Student: The target is the sporulation protein YabP from Eubacteriales, possibly just one domain: MFGFIKRLTKPRNENSLRFKQEMADRMNGKHIKYVTERENDSDIVIGHDGCIAVRNGELILLSDGVVKFRVNVADMTASELMSLEGVILSGPDLENGSIYRTVIAYYKYYR

The starting nanobody is: QVQLVESGGGLVQAGGSLRLSCAASGSISSIALMGWYRQAPGKQRDFLAVIFSDGSPHYADSVKGRFTISRDNAKNTAYLQMNSLKVEDTAVYYCAALLSLRSTTAYWGQGTQVTVSS

How does it sit?

Tutor: Structures and binding effects here are all predictions, and may be mistaken. Numbering runs sequentially along each chain. The nanobody's CDR2 covers target Ala53, Arg55, Ile60 and Leu62, while CDR3 lies along target Gly65 and Val66. Framework Arg45 and Asp46 form salt bridges, and Phe47 rests against target His31, Gly50 and Cys51.

Student: The first trial changes binder phenylalanine 52 to serine and leucine 98 to asparagine. Phe52 covers target Ala53, Arg55 and Ile60; Leu98 meets target Val66. Is predicted binding up, down or flat?

Tutor: Far down, with no reliable pose. Both mutations replace greasy contacts with small polar groups, which probably costs packing.

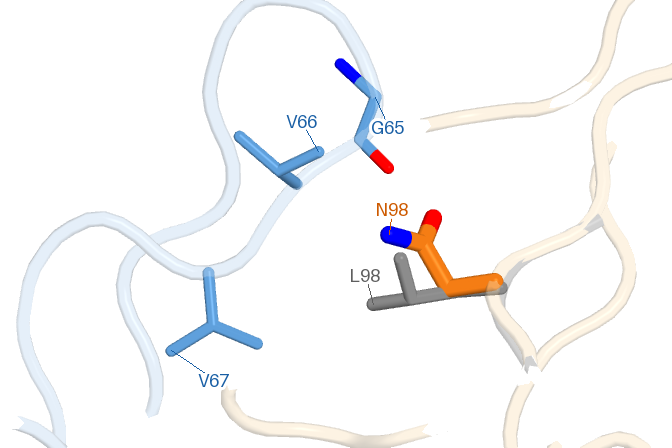
Leucine 98 to asparagine, overlaid on the earlier pose near Gly65, Val66 and Val67, with old side chains gray, new ones orange and target residues blue. Each close-up shows one of several predicted models, with close polar atoms joined by dashes; the text goes by what most predictions agree on, which may be fewer bonds.

Student: Next, serine 56 to tyrosine and histidine 58 to asparagine. Ser56 grazes target Arg55; His58 touches target Ala53 and hydrogen-bonds to Asn28 and the Val54 backbone. Is modelled binding preserved, improved or reduced?

Tutor: Greatly improved, making this the best design so far. Tyr56 lies against Arg55 and bonds to the Val54 backbone. Asn58 keeps the Asn28 and Ala53 contacts and bonds to the target's Ile52 backbone. Fuller pairing with this strand may help, but neither mutation can take sole credit.

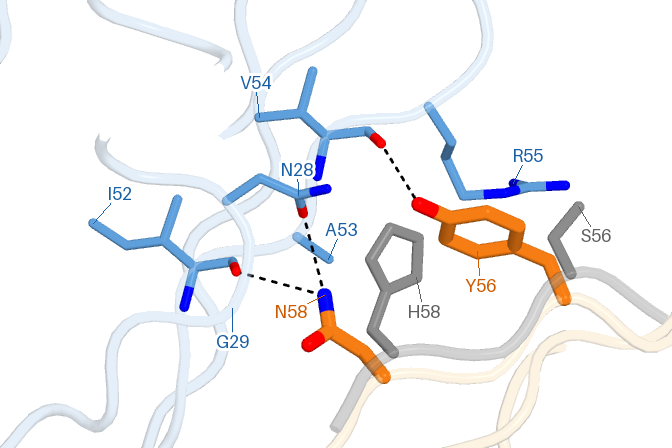
Serine 56 to tyrosine and histidine 58 to asparagine, near target Asn28 and Ile52 through Arg55.

Student: With those carried forward, take proline 57 to threonine and serine 103 to glutamate. Pro57 has no lasting contact; Ser103 brushes target Val66. Is this worth synthesizing for tighter binding?

Tutor: No, predicted binding is much worse, with no dependable pose. Such slight contacts don't explain it.

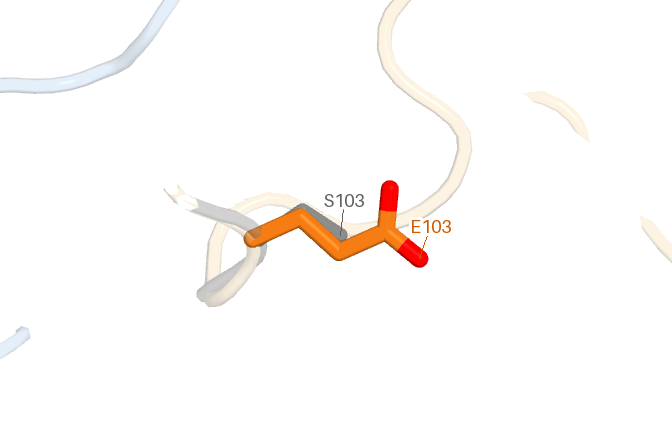
Serine 103 to glutamate, with no target residue close enough to draw.

Student: Phenylalanine 52 to lysine, with threonine 104 to leucine? Phe52 has its Ala53, Arg55 and Ile60 patch; Thr104 skims target Val66. Up, down or flat?

Tutor: Sharply down in the prediction, and the placement is uncertain. Lysine removes the ring and brings positive charge near Arg55, a plausible penalty.

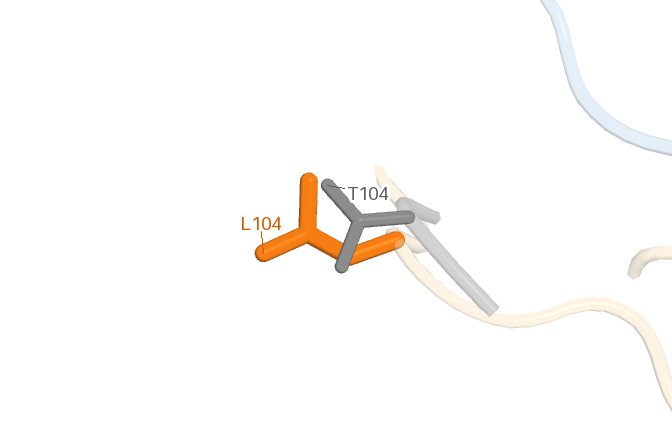
Threonine 104 to leucine, overlaid on the earlier pose, with no target residue close enough to draw.

Student: Asparagine 58 to serine and alanine 106 to leucine? Asn58 bonds to target Asn28 and Ile52; Ala106 sits against target Gly65. Is binding preserved, improved or reduced?

Tutor: The modelled binding is greatly reduced, without a settled pose. Serine may be too short for those bonds, or leucine too bulky against Gly65.

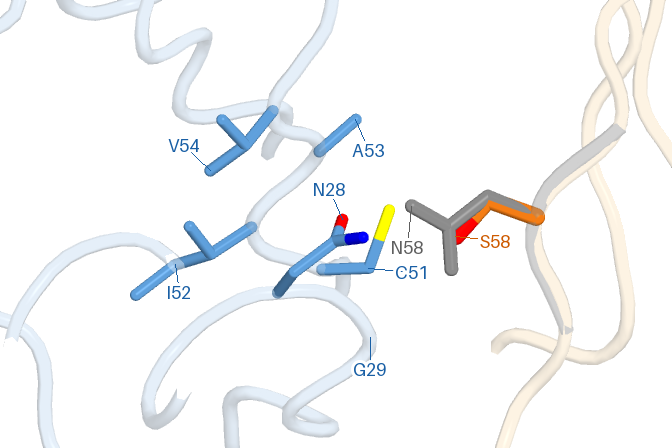
Asparagine 58 to serine, overlaid on the earlier pose near target Asn28, Ile52 and Ala53.

Student: Phenylalanine 52 to tyrosine, with arginine 102 to tyrosine? Phe52 covers its usual patch; Arg102 lies near target Arg70, and its backbone bonds to Glu95. Worth making?

Tutor: No, it is expected to bind far worse, and no clear pose emerges. Removing a like charge beside Arg70 sounds helpful, but the added hydroxyl at 52 or the ring at 102 may fit poorly.

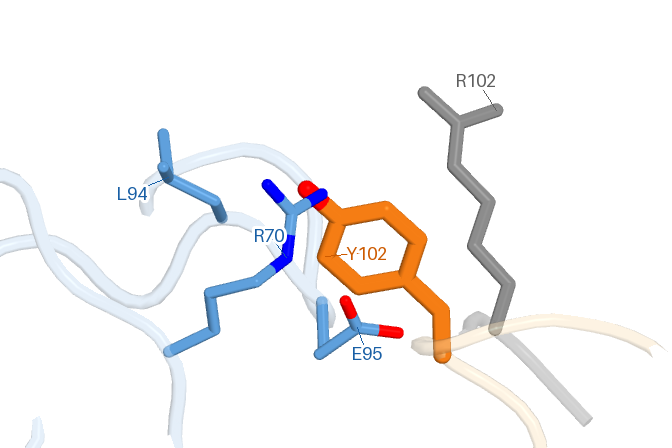
Arginine 102 to tyrosine, overlaid on the earlier pose near target Arg70, Leu94 and Glu95.

Student: Tyrosine 56 to threonine and proline 57 to threonine? Tyr56 touches target Arg55 and bonds to the Val54 backbone; Pro57 has no steady partner. Up, down or flat?

Tutor: Up, as predicted, giving a new best design so far. Thr56 still meets Arg55 but loses the hydrogen bond, and Thr57 gains no stable contact, so contacts don't explain the improvement. Since Thr57 is tolerated here, Glu103 looks the likelier problem earlier, although position 56 also differs.

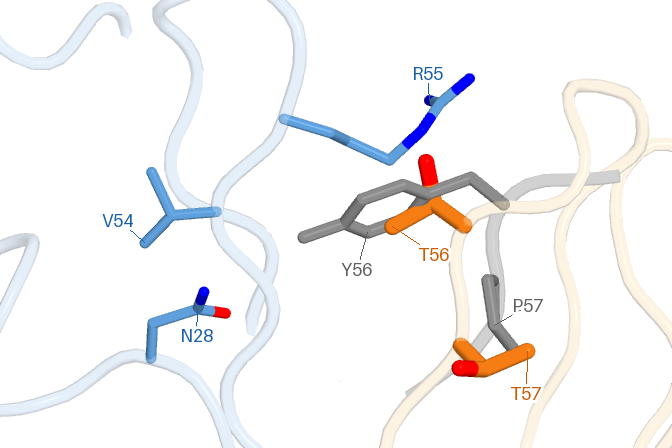
Tyrosine 56 and proline 57 both to threonine, near target Asn28, Val54 and Arg55.

Student: Keeping both threonines, consider phenylalanine 52 to valine and tyrosine 59 to leucine. Phe52 still spans target Ala53, Arg55 and Ile60; Tyr59 grazes target Gly29. Preserved, improved or reduced?

Tutor: Strongly reduced in the model, with no trustworthy pose. Valine is hydrophobic but perhaps too short to span that patch.

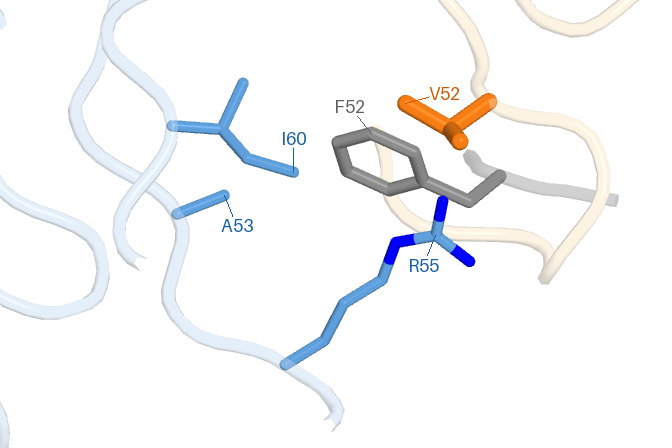
Phenylalanine 52 to valine, near target Ala53, Arg55 and Ile60.

Student: Tyrosine 59 to phenylalanine and leucine 98 to histidine? Tyr59 just reaches target Gly29; Leu98 rests against target Val66. Worth synthesizing?

Tutor: No, computed binding is far weaker and the pose unresolved. Like asparagine earlier, histidine puts polar atoms against Val66, though the lost hydroxyl at 59 could also matter.

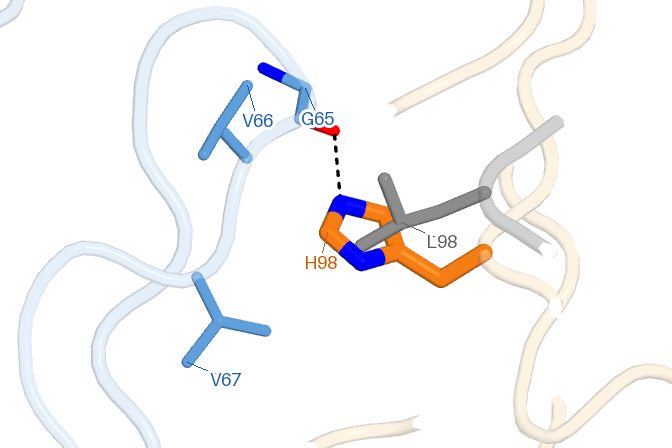
Leucine 98 to histidine, near target Gly65, Val66 and Val67.

Student: Leucine 101 to isoleucine and arginine 102 to glutamine? Leu101 contacts target Val67 and Arg70; Arg102 now only brushes Glu95. Up, down or flat?

Tutor: Predicted binding is far down, with no convincing placement. Isoleucine branches closer to the backbone, so shape may matter at 101, or the loop may need Arg102.

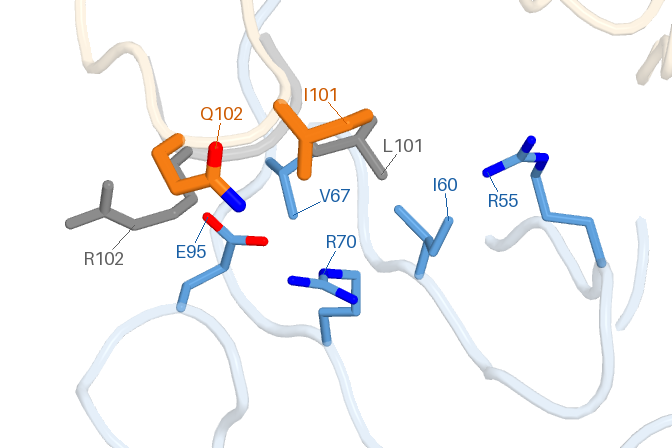
Leucine 101 to isoleucine and arginine 102 to glutamine, near target Val67, Arg70 and Glu95.

Student: Phenylalanine 52 to tryptophan and aspartate 54 to glutamate? Both residues touch target Arg55, Phe52 by packing and Asp54 through a salt bridge. Preserved, improved or reduced?

Tutor: Reduced, the prediction says. Trp52 keeps the Ala53, Arg55 and Ile60 contacts and Glu54 keeps the bridge, but binder Thr56 loses touch with Arg55. The larger side chains may shift the local fit.

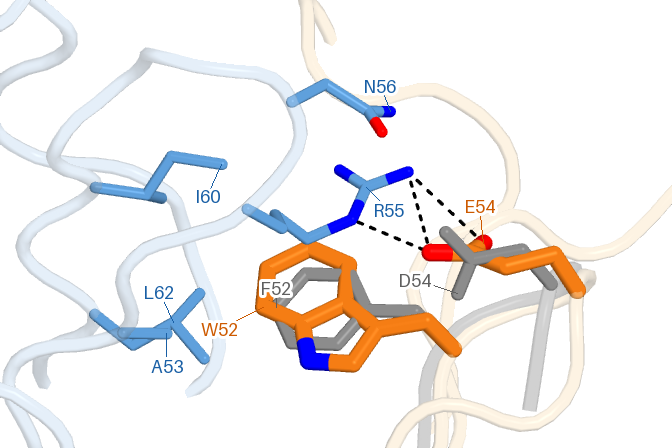
Phenylalanine 52 to tryptophan and aspartate 54 to glutamate, near target Ala53, Arg55 and Ile60.

Student: Aspartate 54 to phenylalanine and threonine 105 to valine? Asp54 pairs with target Arg55; Thr105 skims target Val66. Worth making?

Tutor: No, expected binding is much poorer, and no firm pose remains. Phenylalanine cannot form the salt bridge, which is the likelier cause.

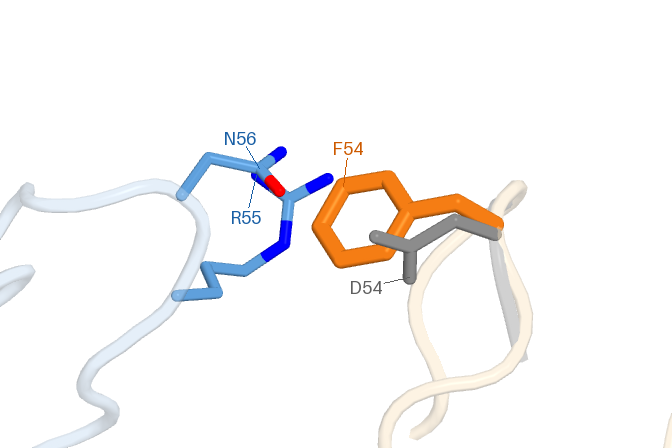
Aspartate 54 to phenylalanine, overlaid on the earlier pose near target Arg55 and Asn56.

Student: Leucine 101 to phenylalanine and serine 103 to asparagine? Leu101 lies against target Val67 and Arg70; Ser103 hardly reaches Val66. Up, down or flat?

Tutor: Steeply down in the model, with the pose in doubt. The ring may crowd Val67 and Arg70, or the loop may prefer serine at 103.

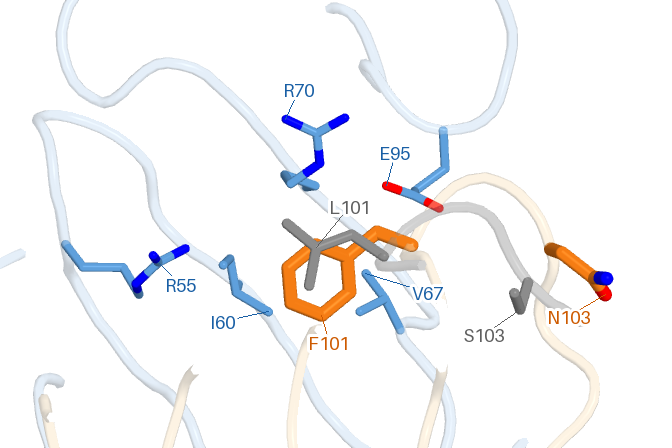
Leucine 101 to phenylalanine and serine 103 to asparagine, overlaid on the earlier pose near target Val67 and Arg70.

Student: Leucine 101 to threonine and arginine 102 to proline? Leu101 has those same partners, and Arg102 grazes target Glu95. Preserved, improved or reduced?

Tutor: Predicted binding is heavily reduced, with no reliable placement. Threonine offers less hydrophobic surface, and proline could distort CDR3.

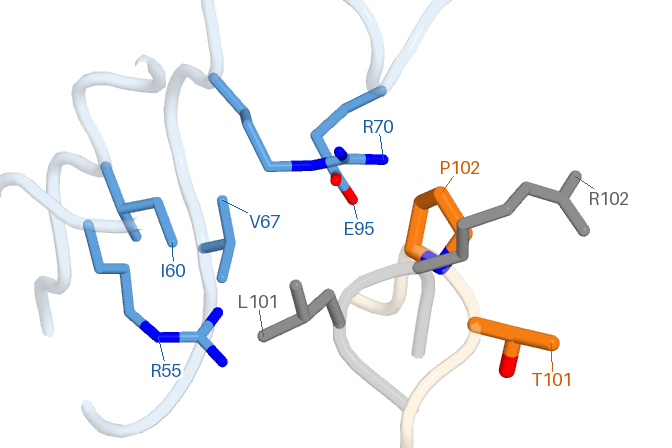
Leucine 101 to threonine and arginine 102 to proline, overlaid on the earlier pose near target Val67, Arg70 and Glu95.

Student: Leucine 33 to threonine and alanine 106 to tyrosine? Leu33, in CDR1, meets target Leu62; Ala106 meets target Gly65. Worth synthesizing?

Tutor: No, it is modelled as far weaker, without a credible pose. Threonine may weaken the leucine pairing, and tyrosine, like leucine before, may be too large at 106.

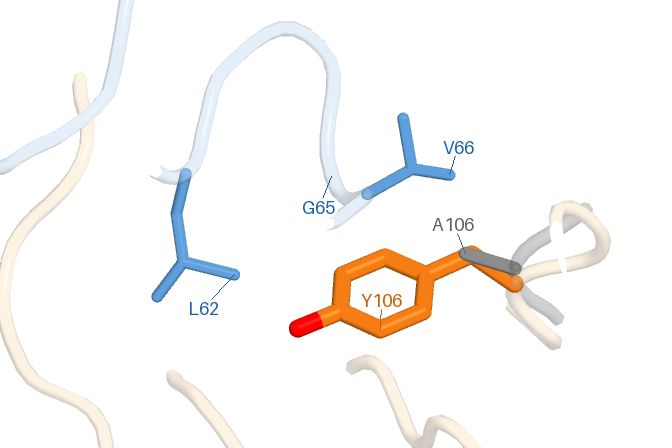
Alanine 106 to tyrosine, near target Leu62, Gly65 and Val66.

Student: Phenylalanine 52 to tyrosine and tyrosine 59 to serine? Phe52 covers target Ala53, Arg55 and Ile60; Tyr59 brushes target Gly29. Up, down or flat?

Tutor: Far down in the prediction, again with no dependable pose. Both Tyr52 variants fare badly, which casts suspicion on the hydroxyl, but each carries another mutation.

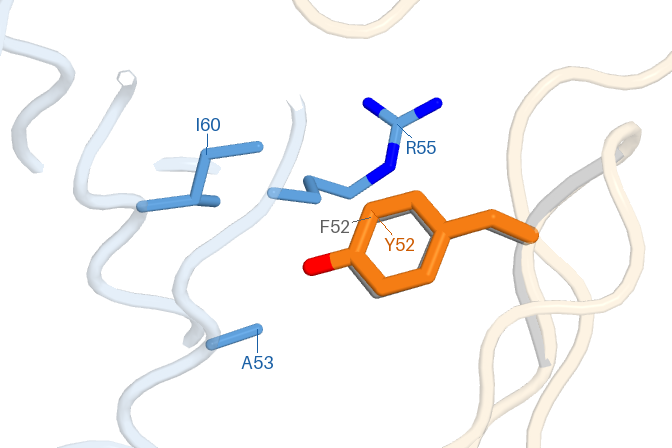
Phenylalanine 52 to tyrosine, overlaid on the earlier pose near target Ala53, Arg55 and Ile60.

Student: Which design is best overall?

Tutor: The one with Thr56, Thr57 and Asn58. It has a confidently modelled interface and far better predicted binding than the start: QVQLVESGGGLVQAGGSLRLSCAASGSISSIALMGWYRQAPGKQRDFLAVIFSDGTTNYADSVKGRFTISRDNAKNTAYLQMNSLKVEDTAVYYCAALLSLRSTTAYWGQGTQVTVSS

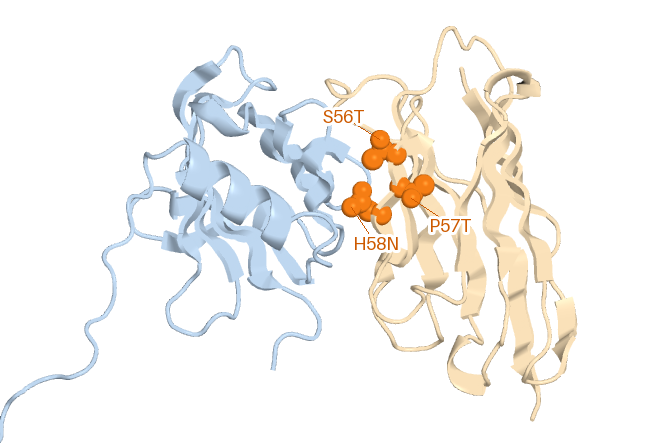
The final complex, with the target pale blue, the binder pale orange and side chains that differ from the start as orange spheres.

Student: What does this target want from a binder?

Tutor: The predictions favor Phe52 over target Ala53, Arg55 and Ile60, with short, acidic Asp54 and compact Thr56 beside Arg55, Thr57 following, and Asn58 bonding to target Asn28. They favor binder leucines at 33, 98 and 101, against target Leu62, Val66 and Val67 respectively, and small Ala106 against Gly65.

In the framework, which no trial varies, Arg45 pairs with target Asp49 and Asp64, Asp46 pairs with Lys108, and Phe47 covers His31.

The predictions discourage replacing Phe52, losing the acid at 54, making the leucines polar, adding bulk at 106, and altering Tyr59 or residues 101 to 105. Because every trial pairs mutations, each single-position preference remains an inference.